Engineer: A tryptophan sits on a helix beside a strand of the target, an archaeal S-adenosylmethionine decarboxylase proenzyme. How does the binder meet this site?

Target: MMVPRGHHIIGEVFADPEVLDDLEFIREVLLEATGIAGLNVLDVKFHKFEPVGVSGIILISESHVAIHTWPEDGYAAIDIFTCGDVEKCWEAYRHIISRMNVKHHIEMEIKRGLIEDEK

Starting binder: GKKFDEDEYIRMSYSSDGKTYLAILTPDKEIAAIAPVKNPDASKKDDVEYAKENAGDDDEPPEPPLDEGVDEDEYDLDEALKIMRVFAKLQ

Analyst: The binder's first strand pairs with the target's through backbone hydrogen bonds, from Ser15, Ser13 and Arg11 to target His105, Glu107 and Glu109 respectively. Arg11 also lies against that tryptophan, Trp90. The structures and outcomes here are all computed, so any effect on binding is a plausible estimate and not a measurement.

Engineer: We begin by substituting binder Glu8 to Lys, Arg11 to Asn and Ser15 to Ala. What happens?

Analyst: The variant underperforms the start in silico, so the start remains our reference, the best design so far. Asn11 hydrogen-bonds to target Glu109 but gives up arginine's packing on Trp90 and salt bridge to target Glu87. That may be the cost, since Ala15 keeps serine's contacts and position 8 only grazes the target.

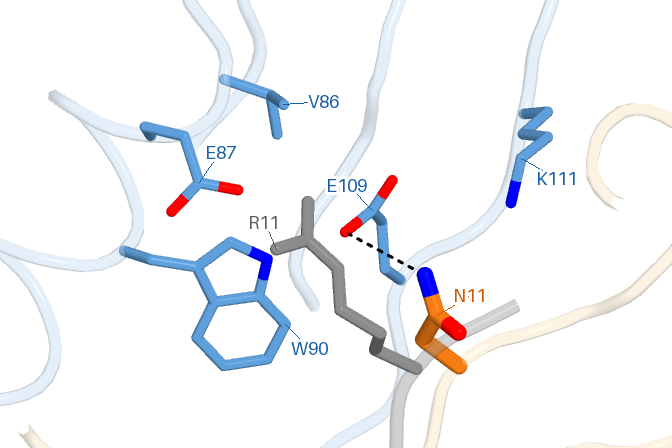
Binder Arg11 to Asn near target Glu87, Trp90 and Glu109, with the old side chain gray, the new one orange and target residues blue. In every panel, a dashed line is a polar contact in that particular model; only those that persist from model to model count as bonds in the text.

Engineer: Asp7 to Glu, Lys29 to Arg and Met84 to Ser?

Analyst: In silico it is about level, and the reference stays. Glu7 keeps the hydrogen bond to target Lys111 and adds packing there, while binder Gln91 slips off target Ile10. Positions 29 and 84 remain peripheral.

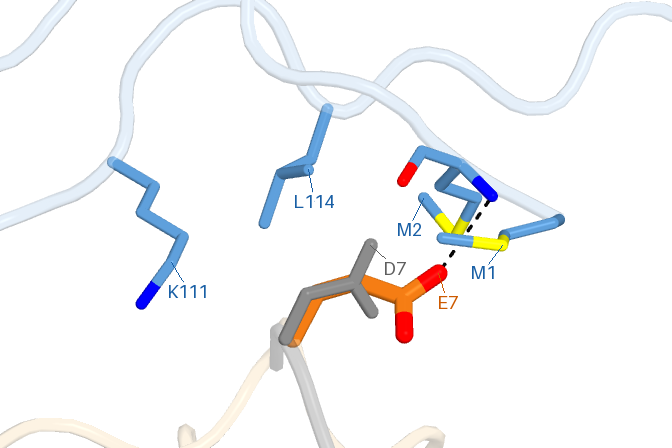
Asp7 to Glu near target Met2 and Lys111, with the old binder laid onto the new pose.

Engineer: What about Glu8 to Asn, Ala33 to Val and Lys44 to Phe?

Analyst: This outperforms in silico and becomes the reference. Asn8, in a loop, settles against target Leu114, perhaps more easily without a charge. Lys44's salt bridge to target Glu87 and Asp7's bond to target Lys111 disappear, and neither Val33 nor Phe44 makes steady contact. No single substitution can take the credit.

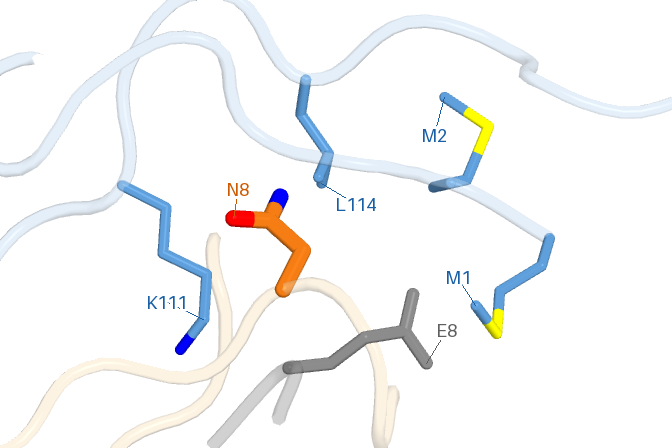
Glu8 to Asn near target Met2, Lys111 and Leu114.

Engineer: Ser15 to Pro, Ser16 to Asn and Met84 to Lys?

Analyst: It underperforms badly in silico, with no reliable docked arrangement, and is dropped. In the reference, Ser15 pairs with target His105 and Ser16 hydrogen-bonds to target His104. Proline lacks a backbone amide hydrogen and fits strands poorly, making it a likely suspect.

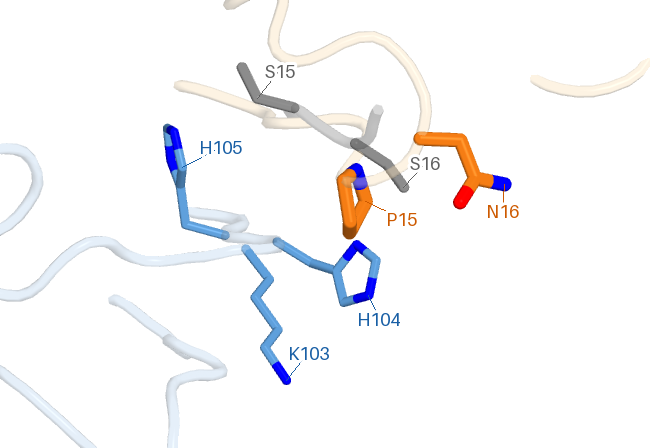
Ser15 to Pro and Ser16 to Asn, laid onto the earlier pose near target His104 and His105.

Engineer: And Arg11 to Gln alone?

Analyst: Glutamine underperforms in silico, so arginine stays. The backbone bond to target Glu109 survives, but the packing on Trp90 goes, and small gains at binder Met84 and Phe87 do not compensate. Arginine's long, flat-ended cation probably suits the aromatic ring.

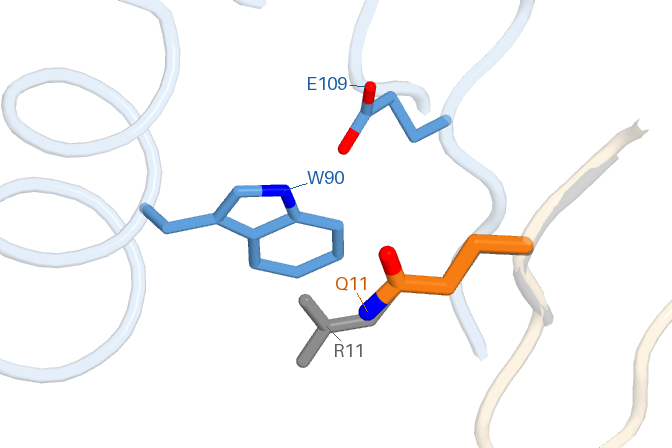
Arg11 to Gln beside target Trp90 and Glu109.

Engineer: How do Ser16 to Asp, Met84 to Thr and Ala88 to Lys fare?

Analyst: They underperform by a wide margin in silico and are discarded. Asp16 touches target His104 without serine's hydrogen bond, Thr84 loses a faint contact with target Ile106, and binder Gln91 leaves target Ile10. Lys88 brings a charge near the greasy target Met108. Any of these could contribute.

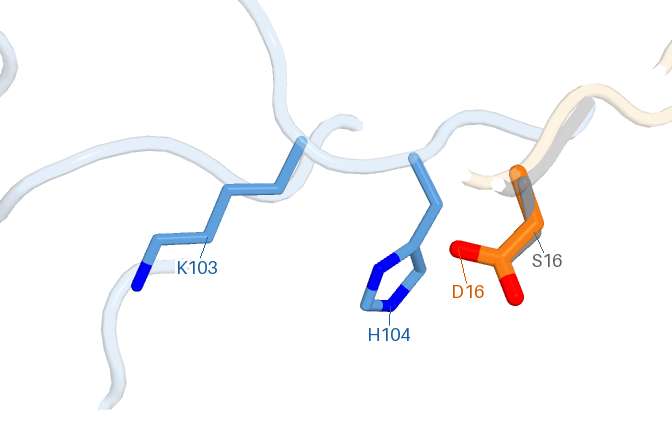
Ser16 to Asp near target Lys103 and His104.

Engineer: What does Phe87 to Val do, in the binder's second helix?

Analyst: Valine outperforms in silico and joins the reference. Phenylalanine spreads across target Ile106, Glu107, Met108 and Glu12, whereas valine rests only on Ile106. Binder Met12 leaves Ile106, but binder Ile10 gains target Ile110 and Ser16 packs on target His104. The smaller side chain may let the paired strands seat better.

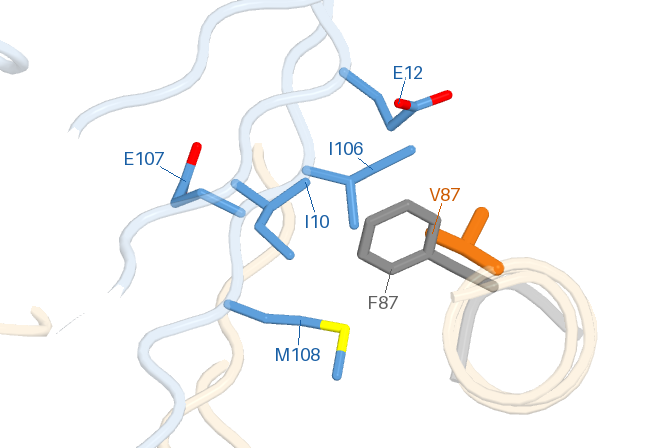
Binder Phe87 to Val among target Glu12, Ile106, Glu107 and Met108.

Engineer: Glu63 to Lys?

Analyst: That roughly ties in silico and is not kept. Neither residue has steady target contact from this loop, which fits the indifference to charge reversal.

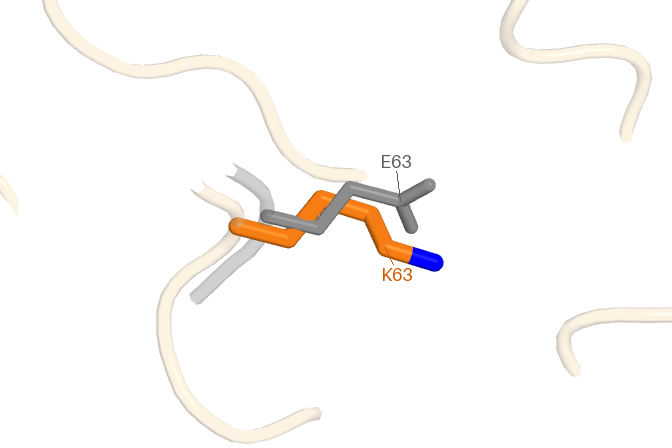
Glu63 to Lys, with no target residue close enough to draw.

Engineer: Suppose we take Asp7 to Tyr, Met12 to Trp and Ser15 to Asn.

Analyst: In silico the trio underperforms severely, and the reference stands. Asp7 ordinarily packs on target Met2, Met12 on target Met108 and Ser15 on target His105, but the variant has no dependable pose to compare. All three residues grow, so crowding is plausible.

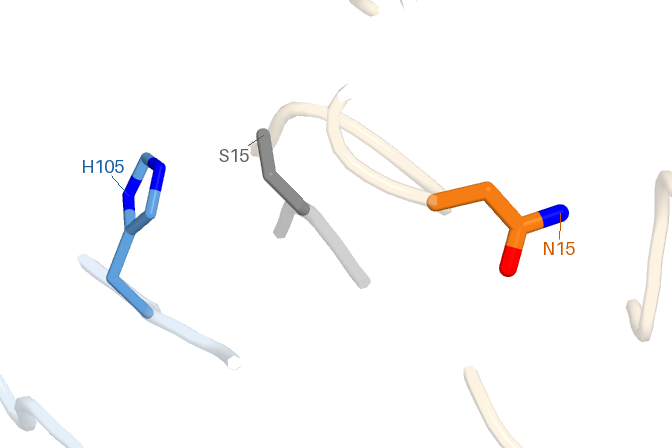
Ser15 to Asn, laid onto the earlier pose beside target His105.

Engineer: Tyr9 to Glu, Met12 to Ile and Tyr14 to Leu?

Analyst: This step underperforms heavily in silico and is set aside. No trustworthy complex emerges. It alters the residues that hydrogen-bond to target Lys111 and cover target Met108 and Ile106. Isoleucine and leucine are still hydrophobic, so shape may matter, though Glu9 could also be responsible.

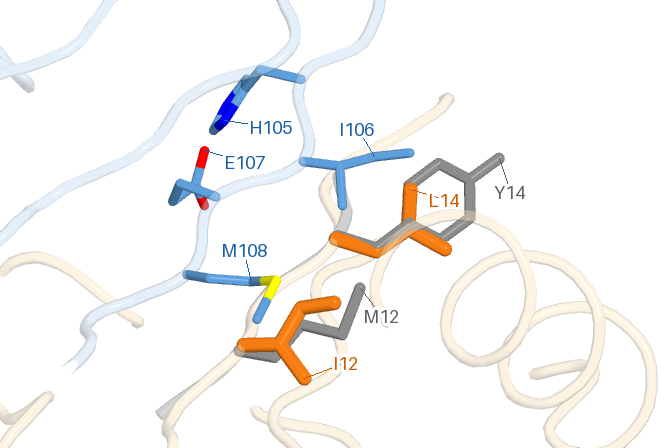
Met12 to Ile and Tyr14 to Leu near target Ile106 and Met108.

Engineer: What comes of Arg11 to Lys, Ser16 to Glu and Lys29 to Arg?

Analyst: The set greatly underperforms in silico, leaving the reference unchanged. Lys11 keeps the charge and backbone bond but packs on target Glu109 instead of Trp90. Glu16 loses the hydrogen bond to target His104, while Arg29 touches target Met108 as lysine does. The first two look the likelier causes.

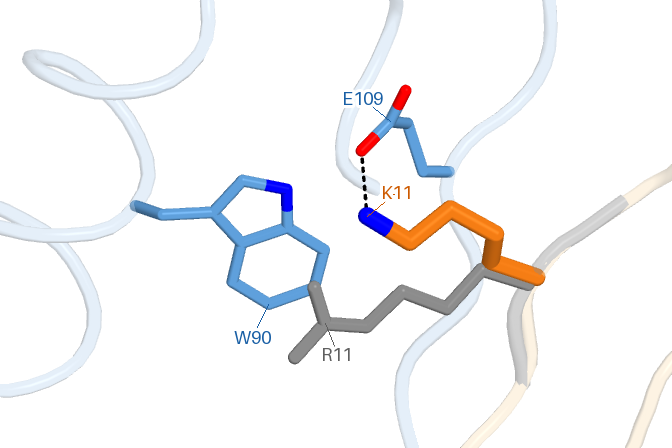
Arg11 to Lys beside target Trp90 and Glu109.

Engineer: Glu74 to Asp?

Analyst: It performs much like the reference in silico and is not adopted. This loop position keeps its charge and has no lasting target contact either way.

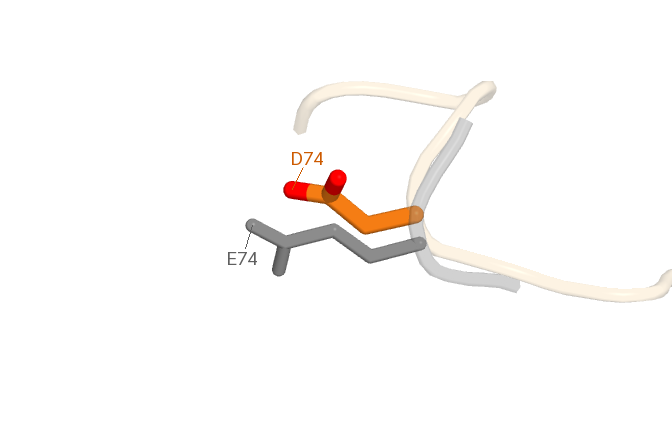
Glu74 to Asp, with no target residue within drawing range.

Engineer: Now Asp41 to Phe, Val87 to Lys and Ala88 to Leu?

Analyst: Together they underperform sharply in silico and are not carried forward. Phe41 packs on target Trp90 and Arg94 but forfeits aspartate's salt bridge to Arg94. Lys87 gains a salt bridge to target Glu12, and Leu88 only brushes target Met108. Other contacts shift too, with binder Tyr9 and Ser16 losing hydrogen bonds. The new contacts apparently cannot repay the losses.

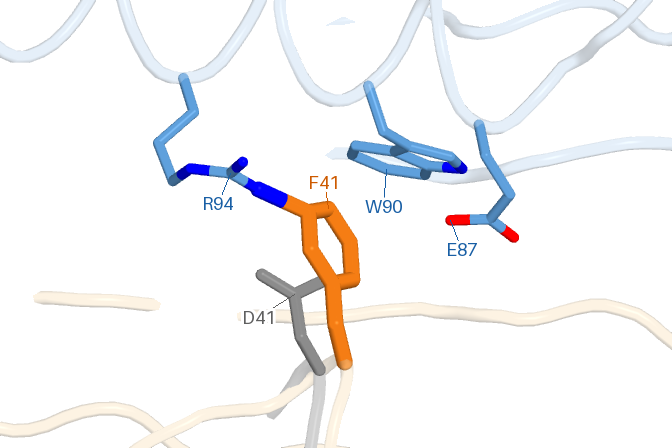
Asp41 to Phe near target Glu87, Trp90 and Arg94.

Engineer: Met12 to Phe, Tyr14 to Thr and Ser15 to Gln?

Analyst: Here the design underperforms drastically in silico, so we keep the reference. The prediction finds no convincing placement. These strand positions normally meet target Met108, Ile106 and His105, and reshaping them together may spoil the fit.

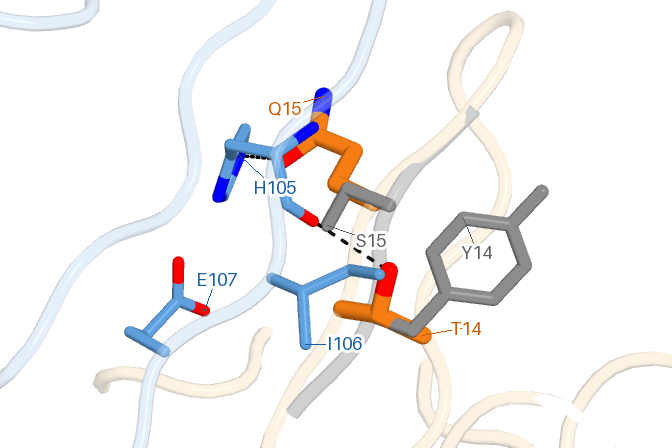
Tyr14 to Thr and Ser15 to Gln near target His105, Ile106 and Glu107.

Engineer: And Lys3 to Glu, Ala32 to Leu and Pro62 to Leu?

Analyst: The combination outperforms in silico and is the new reference. None of these positions contacts the target steadily before or after, so the contacts do not explain the gain.

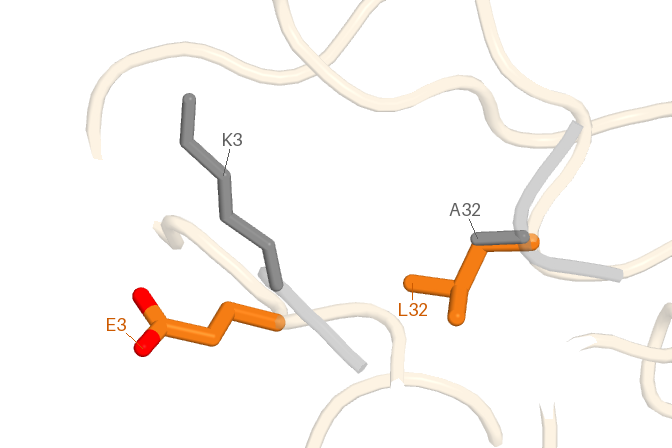
Lys3 to Glu and Ala32 to Leu, with no target residue near enough to show.

Engineer: Asn8 to Asp, Asp73 to Glu and Glu74 to Asp?

Analyst: They underperform markedly in silico, and the reference holds. Asp8 leaves target Leu114, binder Asp7 trades its hydrogen bond to target Met2 for one to Lys111, and binder Ile10 loses target Met108. Positions 73 and 74 stay off the interface, and Asp74 alone is neutral earlier, so the charge at position 8 is the leading suspect.

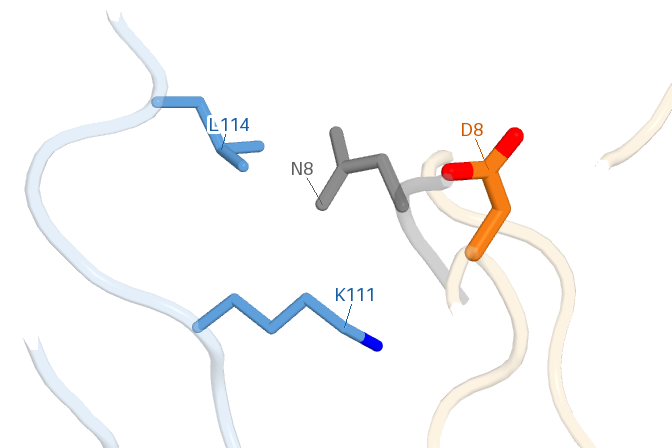
Asn8 to Asp near target Lys111 and Leu114.

Engineer: Arg11 to Glu by itself?

Analyst: Glutamate underperforms by far in silico and is rejected. The backbone pairing persists, but the packing on target Trp90 vanishes and a negative charge sits close to target Glu109, probably repelling it.

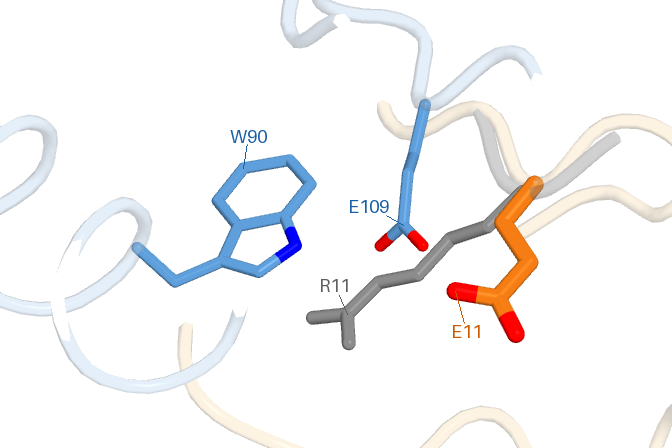
Arg11 to Glu beside target Trp90 and Glu109.

Engineer: Which design is best overall?

Analyst: The one carrying Lys3 to Glu, Glu8 to Asn, Ala32 to Leu, Ala33 to Val, Lys44 to Phe, Pro62 to Leu and Phe87 to Val. It far outperforms the start in silico, with a confidently predicted interface.

Final binder: GKEFDEDNYIRMSYSSDGKTYLAILTPDKEILVIAPVKNPDASFKDDVEYAKENAGDDDEPLEPPLDEGVDEDEYDLDEALKIMRVVAKLQ

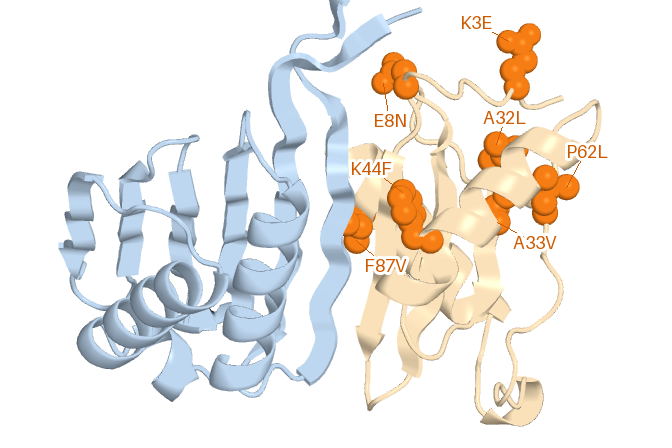
The final complex, with the target pale blue, the binder pale orange and side chains that differ from the start as orange spheres.

Engineer: So what does this target want from a binder?

Analyst: The predictions favor a strand paired with target His105, Glu107 and Glu109. The clearest side-chain preferences, each isolated by a single substitution, are arginine at binder position 11, against target Trp90, and compact valine over phenylalanine at position 87, against target Ile106.

Binder Ile10, Met12 and Tyr14 cover the hydrophobic patch of target Ile106, Met108 and Ile110, and Ser13 hydrogen-bonds to target Glu107. Combined substitutions suggest, less firmly, keeping small serines at 15 and 16, neutral Asn8 by target Leu114, and Asp41 opposite target Arg94. The predictions argue against an acid at position 11, probably also at 8 and 16, and against proline or several simultaneous shape changes in the pairing strand.